# Mutating a minibinder against a Nitrospinota cyclic nucleotide-binding domain

An arginine projects from a largely hydrophobic helix of the target, a cyclic nucleotide-binding domain-containing protein from Nitrospinota. Against it rests the terminal tyrosine of a 73-residue helical minibinder. Every structure and every effect on binding described here is computed, not measured.

Target: MKKQYFKRGTKIIEEGTLSDCAYIIESGSVKVSKTTVNGEEQIISILQQNDIFGEMGMIDSLPRSANVVALEDCTVTVMTQDIFNSLSKHNPTALIPILKVLAKRLRKALEIIEGFENGKSSLA

Starting binder: RRRRSERRLRAFIRTMLAFMSGAPSPAGVSEEAEDFFVDLFEFFLPDDFFDRLDGLSDDELETYAYYFSLEFY

The two are predicted to dock like this:
């Protein structure tokens, strides 16, 4: 798999552009943001070492759903759709670290939802 | 019951994917992406999550799918 370097301040992903690769952070950190309907920046997350971003471009070449900007100098591993497809067929164990990150994100989303349910019960 | 949960799961995932891609409706989302997330959800989420999906209103399902969508980019 290929490695890339991004200098602090580089826009690695621009919302709405087409792309077919994901990135796994080896070092550094990035900011994930979306543009609101009012044109304002909404910060979604700060990602650090071992996080992945752009995974939807790897899974299904959909337009980028967020902006990603390097907050410091970053080194990343690039996972293209072709590499992902090859690994899934020939060496699926290489995908396990990516699956672990995605599983962590699913659990985080579930915790957020559980917080809403608790808040609804308190308001009743 | 099992078939209701699977239908609700796929509706949830299609709604989530529409939010992620900026698509105007769930109907335009990729079947490959939907199938990937079905497997991911079934493997990693607890069994009672799927029972919750059966109990959600359509508005609640859309709201929850939106918050899930924020975790993938």
């Amino acid at each position: 798999m290929k490695k890339q370097y991004f200098k602090r301040g580089t826009k690695i992903i621009e919302e709405g552009t087409l792309s077919d690769c994901a990135y796994i952070i080896e070092s550094g950190s990035v900011k994930v943001s979306k543009t609101t309907v009012n044109g304002e920046e909404q910060i979604i997350s700060i990602l650090q070492q071992n996080d992945i971003f752009g995974e939807m471009g790897m899974i299904d070449s959909l337009p980028r759903s967020a902006n990603v900007v390097a907050l410091e100098d970053c080194t990343v591993t690039v996972m293209t759709q072709d590499i992902f497809n090859s690994l899934s067929k020939h060496n699926p164990t290489a995908l396990i670290p990516i699956l672990k990150v995605l599983a962590k994100r699913l659990r985080k989303a579930l915790e957020i939802i559980e917080g809403f349910e608790n808040g609804k019960s308190s308001l009743a | 019951r099992r078939r209701r949960s699977e239908r609700r799961l796929r509706a949830f995932i299609r709604t989530m994917l529409a939010f992620m891609s900026g698509a105007p409706s769930p109907a335009g989302v990729s079947e490959e992406a939907e199938d990937f997330f079905v497997d991911l959800f079934e493997f990693f989420l607890p069994d009672d999550f799927f029972d919750r999906l059966d109990g959600l209103s359509d508005d609640e399902l859309e709201t929850y799918a939106y918050y899930f969508s924020l975790e993938f980019y």

All mutations are in the binder, and target residues are marked as such. Each mutant is made from and compared with the current lead, initially the starting binder.

## Leu40Tyr + Phe41Glu + Glu71His

Leu40 and Phe41, in the second helix, touch target Leu106, and Glu71 forms a salt bridge with target Lys108. The mutant ranks far lower, with no reliable binding pose. A carboxylate at position 41 may be a poor neighbour for leucine.

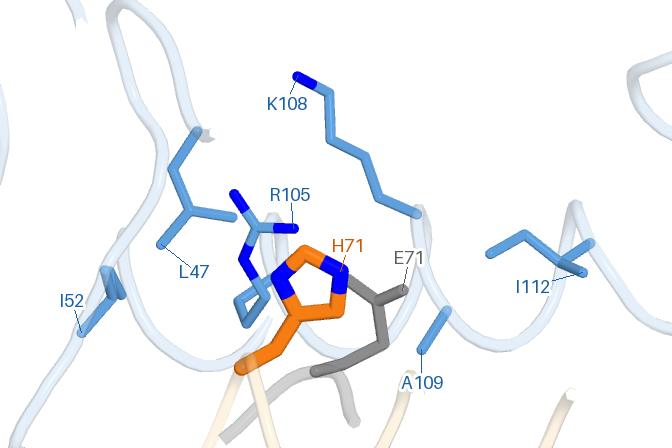
Glu71His near target Arg105, Lys108 and Ala109, with the old side chain gray, the new one orange and target residues blue. In every panel, a dashed line is a polar contact in that particular model; a bond that most other predictions lack is treated as absent in the text.

## Phe49Pro + Arg52Ile + Leu70Pro + Glu71Leu

Phe49 covers target Leu110 and Leu70 meets target Ile44, while Arg52 and Glu71 pair with target Glu114 and Lys108. Predicted affinity falls steeply, and the binder's placement becomes uncertain. The prolines plausibly disrupt the third and fourth helices.

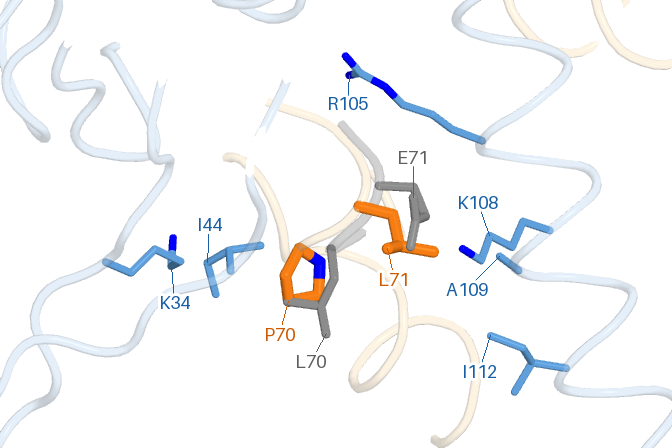
Glu71Leu and Leu70Pro beside target Lys34, Ile44 and Lys108.

## Ser30Tyr + Phe41Tyr + Arg52Phe + Leu70Tyr

Ser30, in a loop, hydrogen-bonds to target Asp60; the other three contact target Leu106, Glu114 and Ile44, respectively. This combination ranks much worse and yields no trustworthy complex. The added bulk may be hard to accommodate.

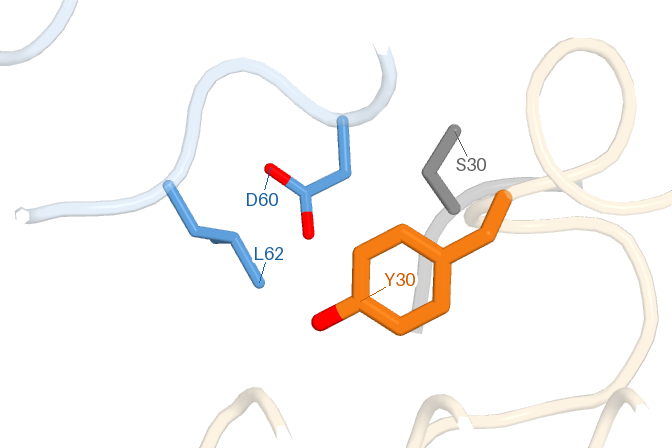
Ser30Tyr with target Asp60 and Leu62.

## Ser21Ala + Phe41Tyr + Arg52Ser + Phe72Leu

Ser21 has no stable partner, Arg52 pairs with target Glu114, and both phenylalanines lie against target Leu106. A large fall in predicted affinity follows, without a settled pose. Altering both rings around that leucine could weaken the hydrophobic centre of the interface.

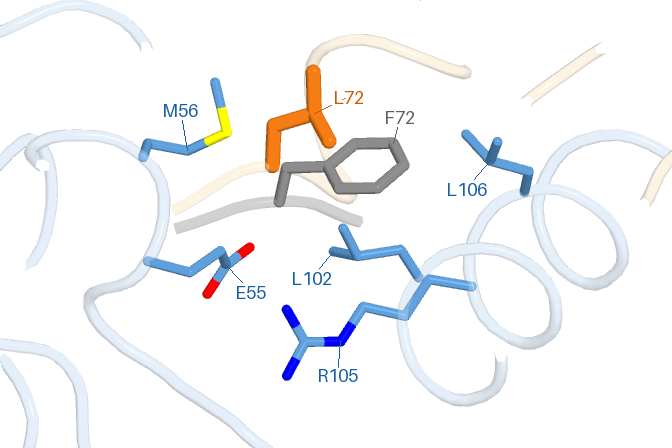
Phe72Leu near target Leu102, Arg105 and Leu106.

## Phe41Leu + Phe49Trp + Phe72Leu + Tyr73Asp

The phenylalanines cover target Leu102, Leu106 and Leu110. Tyr73 nestles among target Val32, Leu47, Phe53 and Arg105, its backbone hydrogen-bonded to that of target Gly54. The mutant ranks far worse and cannot be placed with confidence. Aspartate probably suits this largely nonpolar pocket badly.

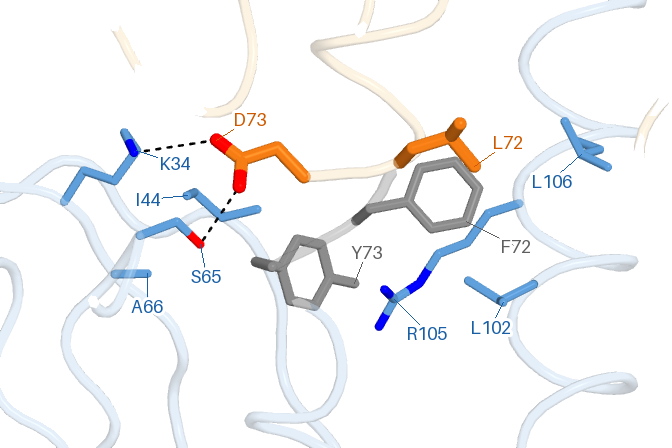
Tyr73Asp and Phe72Leu amid target Lys34, Ile44, Arg105 and Leu106.

## Ala33Phe + Leu70Trp + Tyr73Lys

Ala33 sits against target Asp60, Leu70 against target Ile44, and Tyr73 in its pocket. Predicted affinity falls sharply, leaving the binding mode unresolved. Lysine may be repelled by target Arg105, and either new ring could crowd the surface.

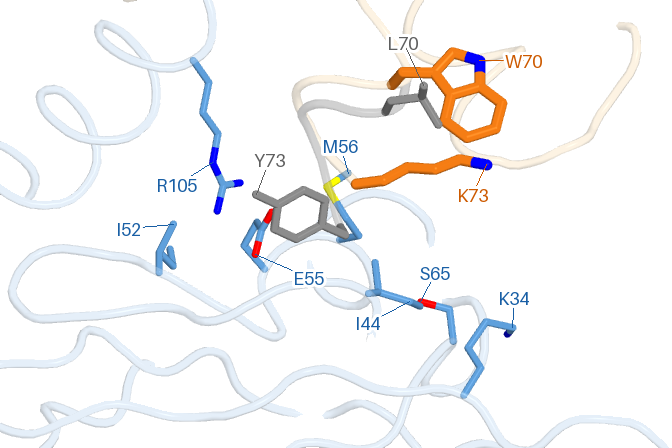
Tyr73Lys and Leu70Trp near target Lys34, Ile44 and Arg105.

## Ser30Arg + Ala33Tyr + Tyr73Trp

Ser30 and Ala33 both contact target Asp60, while Tyr73 lies beside target Arg105. The design ranks lower, with no dependable pose. Tryptophan preserves aromatic character but may be too large, as may the replacements near the aspartate.

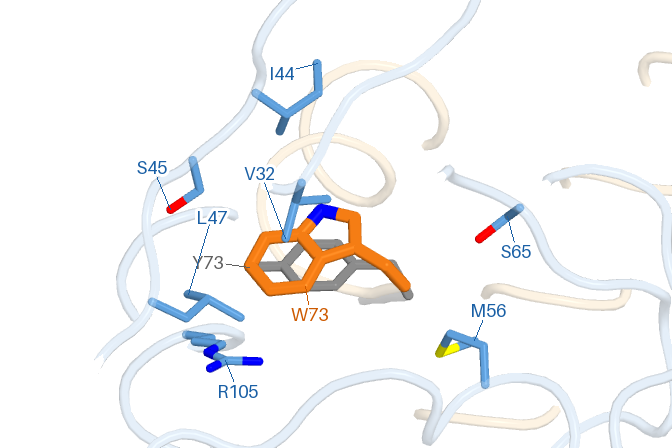
Tyr73Trp among target Val32, Ile44, Leu47 and Arg105.

## Phe36Ile + Phe41Leu + Tyr64Leu + Tyr73Arg

Phe36 touches target Ile59 and Leu102, Phe41 meets target Leu106, Tyr64 hydrogen-bonds to target Glu117, and Tyr73 fills the pocket. The result ranks much lower, and its docking is uncertain. Removing these rings together presumably costs too much packing surface.

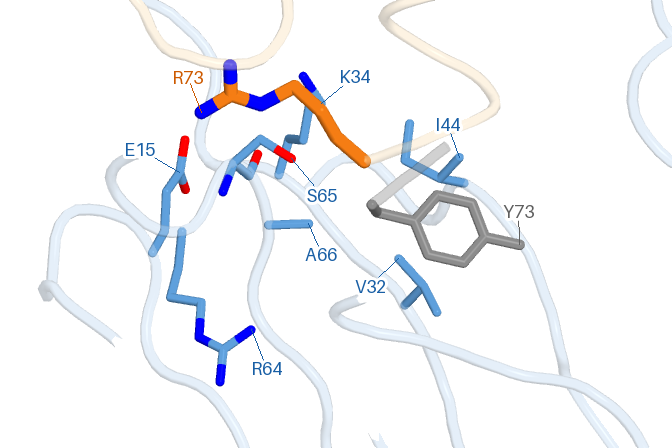
Tyr73Arg, overlaid on the earlier design's pose, near target Val32, Lys34 and Ile44.

## Arg3Pro + Met20Arg + Ser21Gly + Leu40Phe

Arg3 and Ser21 make no lasting target contact. Met20, in the first helix, touches target Met56, and Leu40 touches target Leu102 and Leu106. Predicted affinity rises, and this mutant becomes the current lead.

Arg20 keeps the methionine contact while adding a salt bridge to target Asp60 and a hydrogen bond to target Ser65. Phe40 extends to target Ala103, Gly21 grazes target Leu62 and Pro63, and Pro3 has no partner. Ser30 loses its bond to target Asp60, which Leu17 now touches. Arginine seems well matched here, with a nonpolar stem for the methionine and a charged tip for the aspartate, though its share of the gain is not isolated.

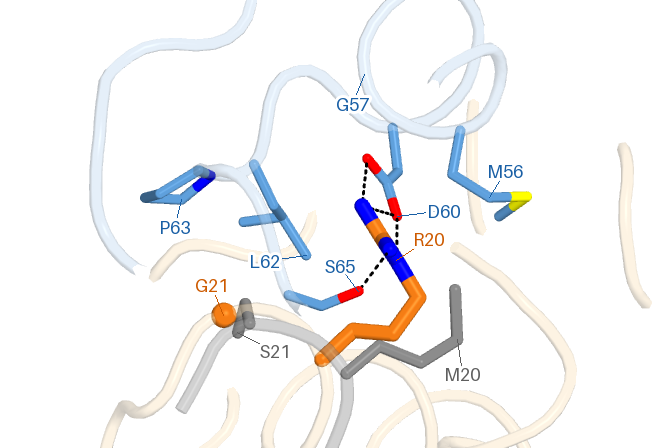
Met20Arg and Ser21Gly with target Met56, Asp60, Leu62 and Ser65.

## Ala23Leu + Glu42Arg + Glu71Val

Ala23, in a loop, and Glu42 have no regular partners; Glu71 bridges to target Lys108. The mutant ranks higher and takes over as the current lead.

Leu23 reaches target Leu62, and Arg20 gains hydrogen bonds to the backbone of target Leu62 and Pro63. Val71 rests against target Arg105, Lys108 and Ala109, while Arg42 makes no steady contact. The salt bridge at position 71 is therefore dispensable in this combination, perhaps offset by a closer fit along the target's loop.

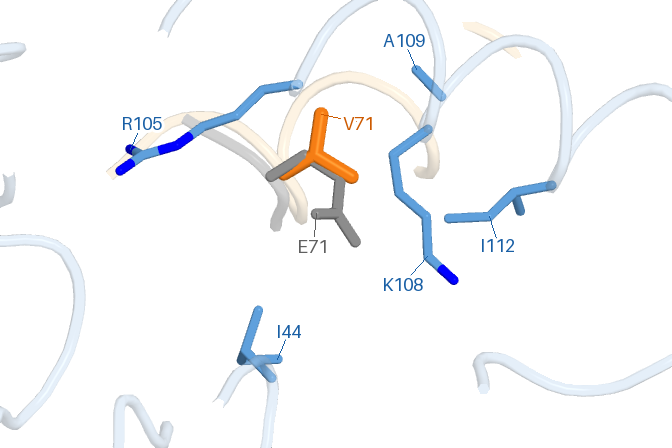
Glu71Val against target Arg105, Lys108 and Ala109.

## Met16Phe + Asp39Ile + Asp48Ala

None of these three residues engages the target consistently. The design ranks better, and all three mutations are carried into the current lead.

Phe16 only brushes target Met56, and Ile39 and Ala48 still lack partners. Binder Glu60 forms a salt bridge with target Lys120, while Phe40 slips off target Ala103 and Val71 off target Arg105. The contacts do not clearly explain the gain; removing acidic side chains from an acidic binder might help indirectly.

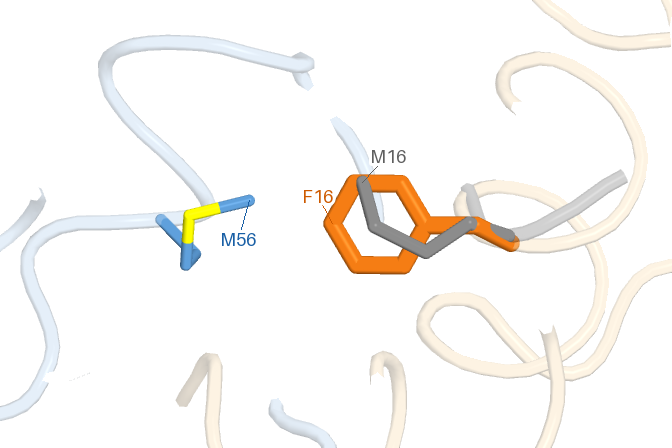
Met16Phe beside target Met56.

## Leu17Val + Phe44Arg + Phe72Val + Tyr73Arg

Leu17 touches target Asp60 and Phe44 covers target Ala103. Phe72 lies among target Met56, Leu102, Arg105 and Leu106, and Tyr73 now hydrogen-bonds to that arginine. Predicted affinity falls heavily, and no credible pose emerges. Stripping both terminal rings and putting charges on nonpolar surfaces are likely causes.

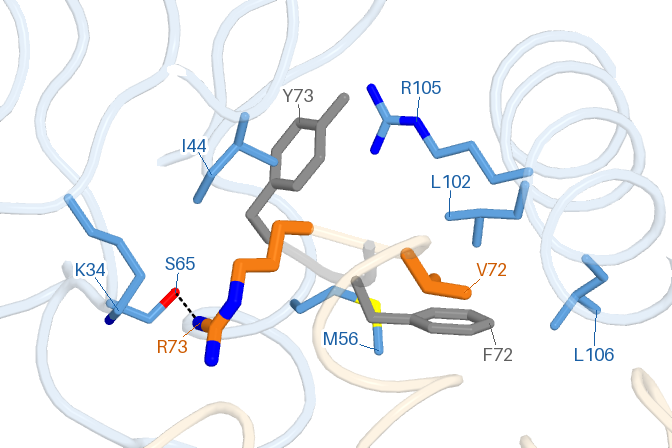
Tyr73Arg and Phe72Val near target Ile44, Met56, Arg105 and Leu106.

## Leu23Glu + Leu45Phe + Phe72Tyr

Leu23 contacts target Leu62, Leu45 spans target Leu106 and Leu110, and Phe72 sits between target Met56 and Leu106. This mutant ranks far lower.

Glu23 lets go of the target, while Phe45 adds target Arg107 to its neighbours. Tyr72 hydrogen-bonds to target Asp60 but leaves target Arg105 and Leu106. The new bond apparently does not repay the hydrophobic packing lost at positions 23 and 72.

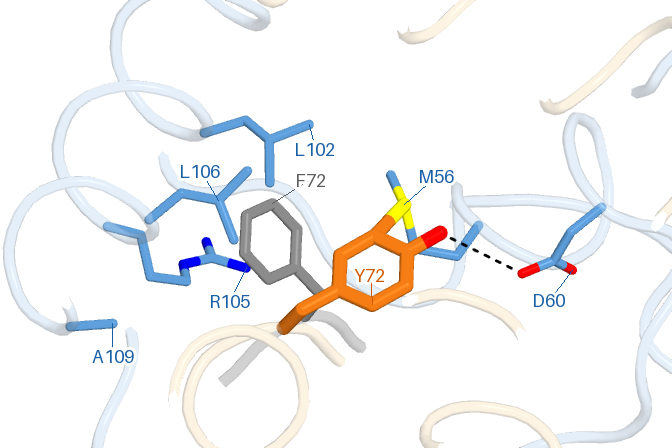
Phe72Tyr with target Met56, Asp60, Leu102 and Leu106.

## Leu45Arg + Thr63Tyr + Phe72Met

Leu45 and Phe72 share target Leu106, and Thr63 touches target Phe116. The fall in predicted affinity is large.

Tyr63 keeps its partner, but Arg45 retains only target Leu110 and Met72 only target Arg105. Arg20 also loses its bonds to the target's backbone. Both substitutions around target Leu106 withdraw from it, suggesting that the central packing has loosened.

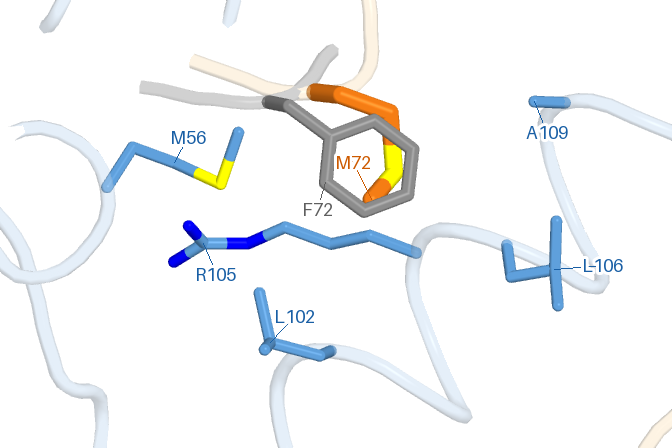
Phe72Met near target Met56, Leu102, Arg105 and Leu106.

## Arg20Met + Leu23Ala + Phe40Leu

These mutations restore starting residues. Arg20 binds target Asp60, Ser65 and the nearby backbone, Leu23 touches target Leu62, and Phe40 covers target Leu102 and Leu106. The reversion ranks much worse.

Met20 keeps only target Met56, Ala23 loses contact, and Leu40 holds both leucines. The three earlier substitutions thus matter as a group, and the contacts point mainly to the grip around the target's loop.

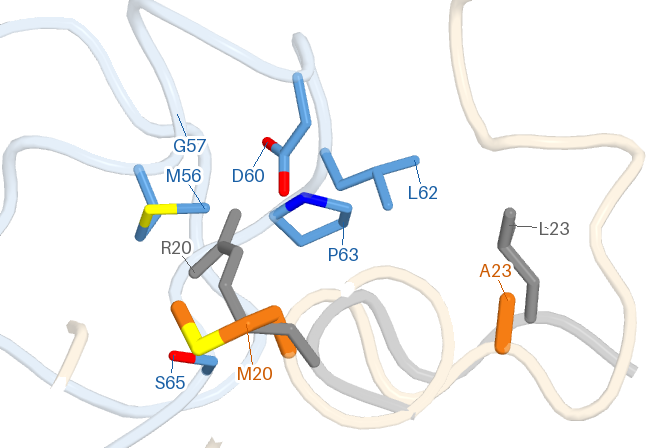
Arg20Met and Leu23Ala with target Met56, Asp60, Leu62 and Ser65.

## Arg20Ala + Phe44Tyr + Phe68Tyr + Phe72Tyr

Arg20 anchors at target Asp60, Phe44 covers target Ala103, Phe68 touches target Leu106, Ala109 and Ile113, and Phe72 adjoins target Leu102. Predicted affinity falls a long way, with no convincing complex. Alanine cannot make arginine's polar bonds, and the added hydroxyls may be costly to bury.

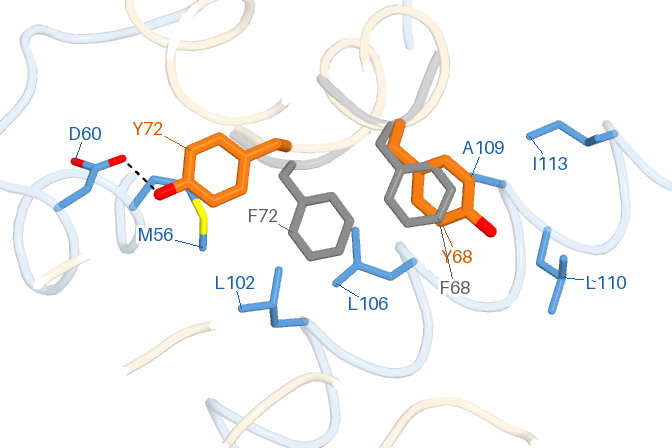
Phe72Tyr and Phe68Tyr near target Leu102, Leu106, Ala109 and Ile113.

## Phe36Arg + Phe41Asp + Tyr64Met + Leu70Trp

The phenylalanines cover target Ile59, Leu102 and Leu106, Tyr64 meets target Ile113 and Glu117, and Leu70 now touches target Lys34. The mutant ranks far worse, its position undetermined. Charges facing the hydrophobic patch are the likeliest problem.

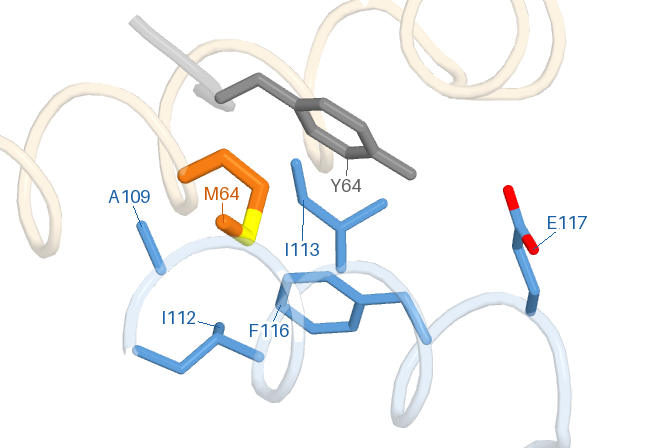
Tyr64Met beside target Ile113, Phe116 and Glu117.

## Phe40Met + Phe49Ser + Tyr67Asp

Phe40 contacts target Leu102 and Leu106, Phe49 covers target Leu110, and Tyr67 spans target Ile112, Ile113 and Phe116. The design ranks much lower.

Met40 keeps only target Leu102, Ser49 scarcely reaches its partner, and Asp67 retains just target Ile112. Tyr64 also loses its hydrogen bond. Coverage thins along the target helix, which probably accounts for the decline.

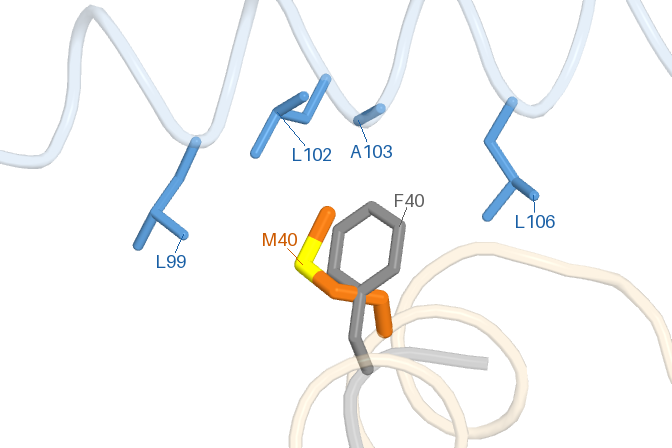
Phe40Met near target Leu99, Leu102, Ala103 and Leu106.

## What the target wants from a binder

The best design carries Arg3Pro + Met16Phe + Met20Arg + Ser21Gly + Ala23Leu + Asp39Ile + Leu40Phe + Glu42Arg + Asp48Ala + Glu71Val. It ranks far higher than the start, with a confidently predicted interface.

Final binder: RRPRSERRLRAFIRTFLAFRGGLPSPAGVSEEAEDFFVIFFRFFLPDAFFDRLDGLSDDELETYAYYFSLVFY

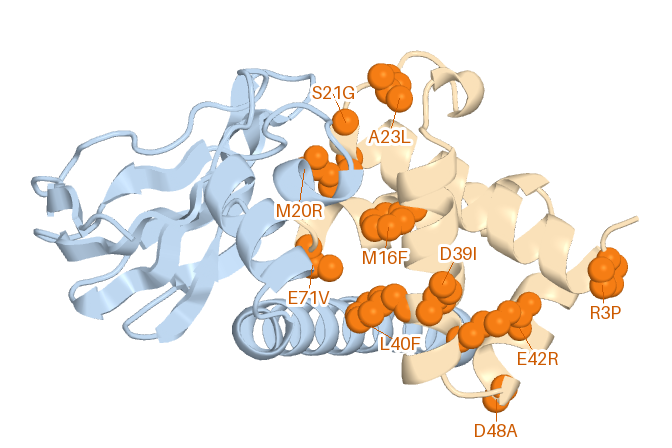
The final complex, with the target pale blue, the binder pale orange and side chains that differ from the start as orange spheres.

Every mutant combines several changes, so individual preferences remain inferences. The predictions favor broad hydrophobic coverage of the target helix from Leu102 to Phe116, especially Leu106. The binder supplies it with phenylalanines at 36, 40, 41, 44, 49, 68 and 72, leucine at 45 and tyrosines at 64 and 67, with valine accepted at 71. They also favor keeping Tyr73 in the pocket beside target Arg105, since every mutant replacing it ranks lower.

Around target Asp60 to Ser65, the preferred pairing is arginine at binder position 20, for a salt bridge and hydrogen bonds, and leucine at 23, for packing against target Leu62. The predictions argue against charged or much smaller side chains on the hydrophobic face, prolines within the binder's contacting helices, and replacing Phe72, even with tyrosine.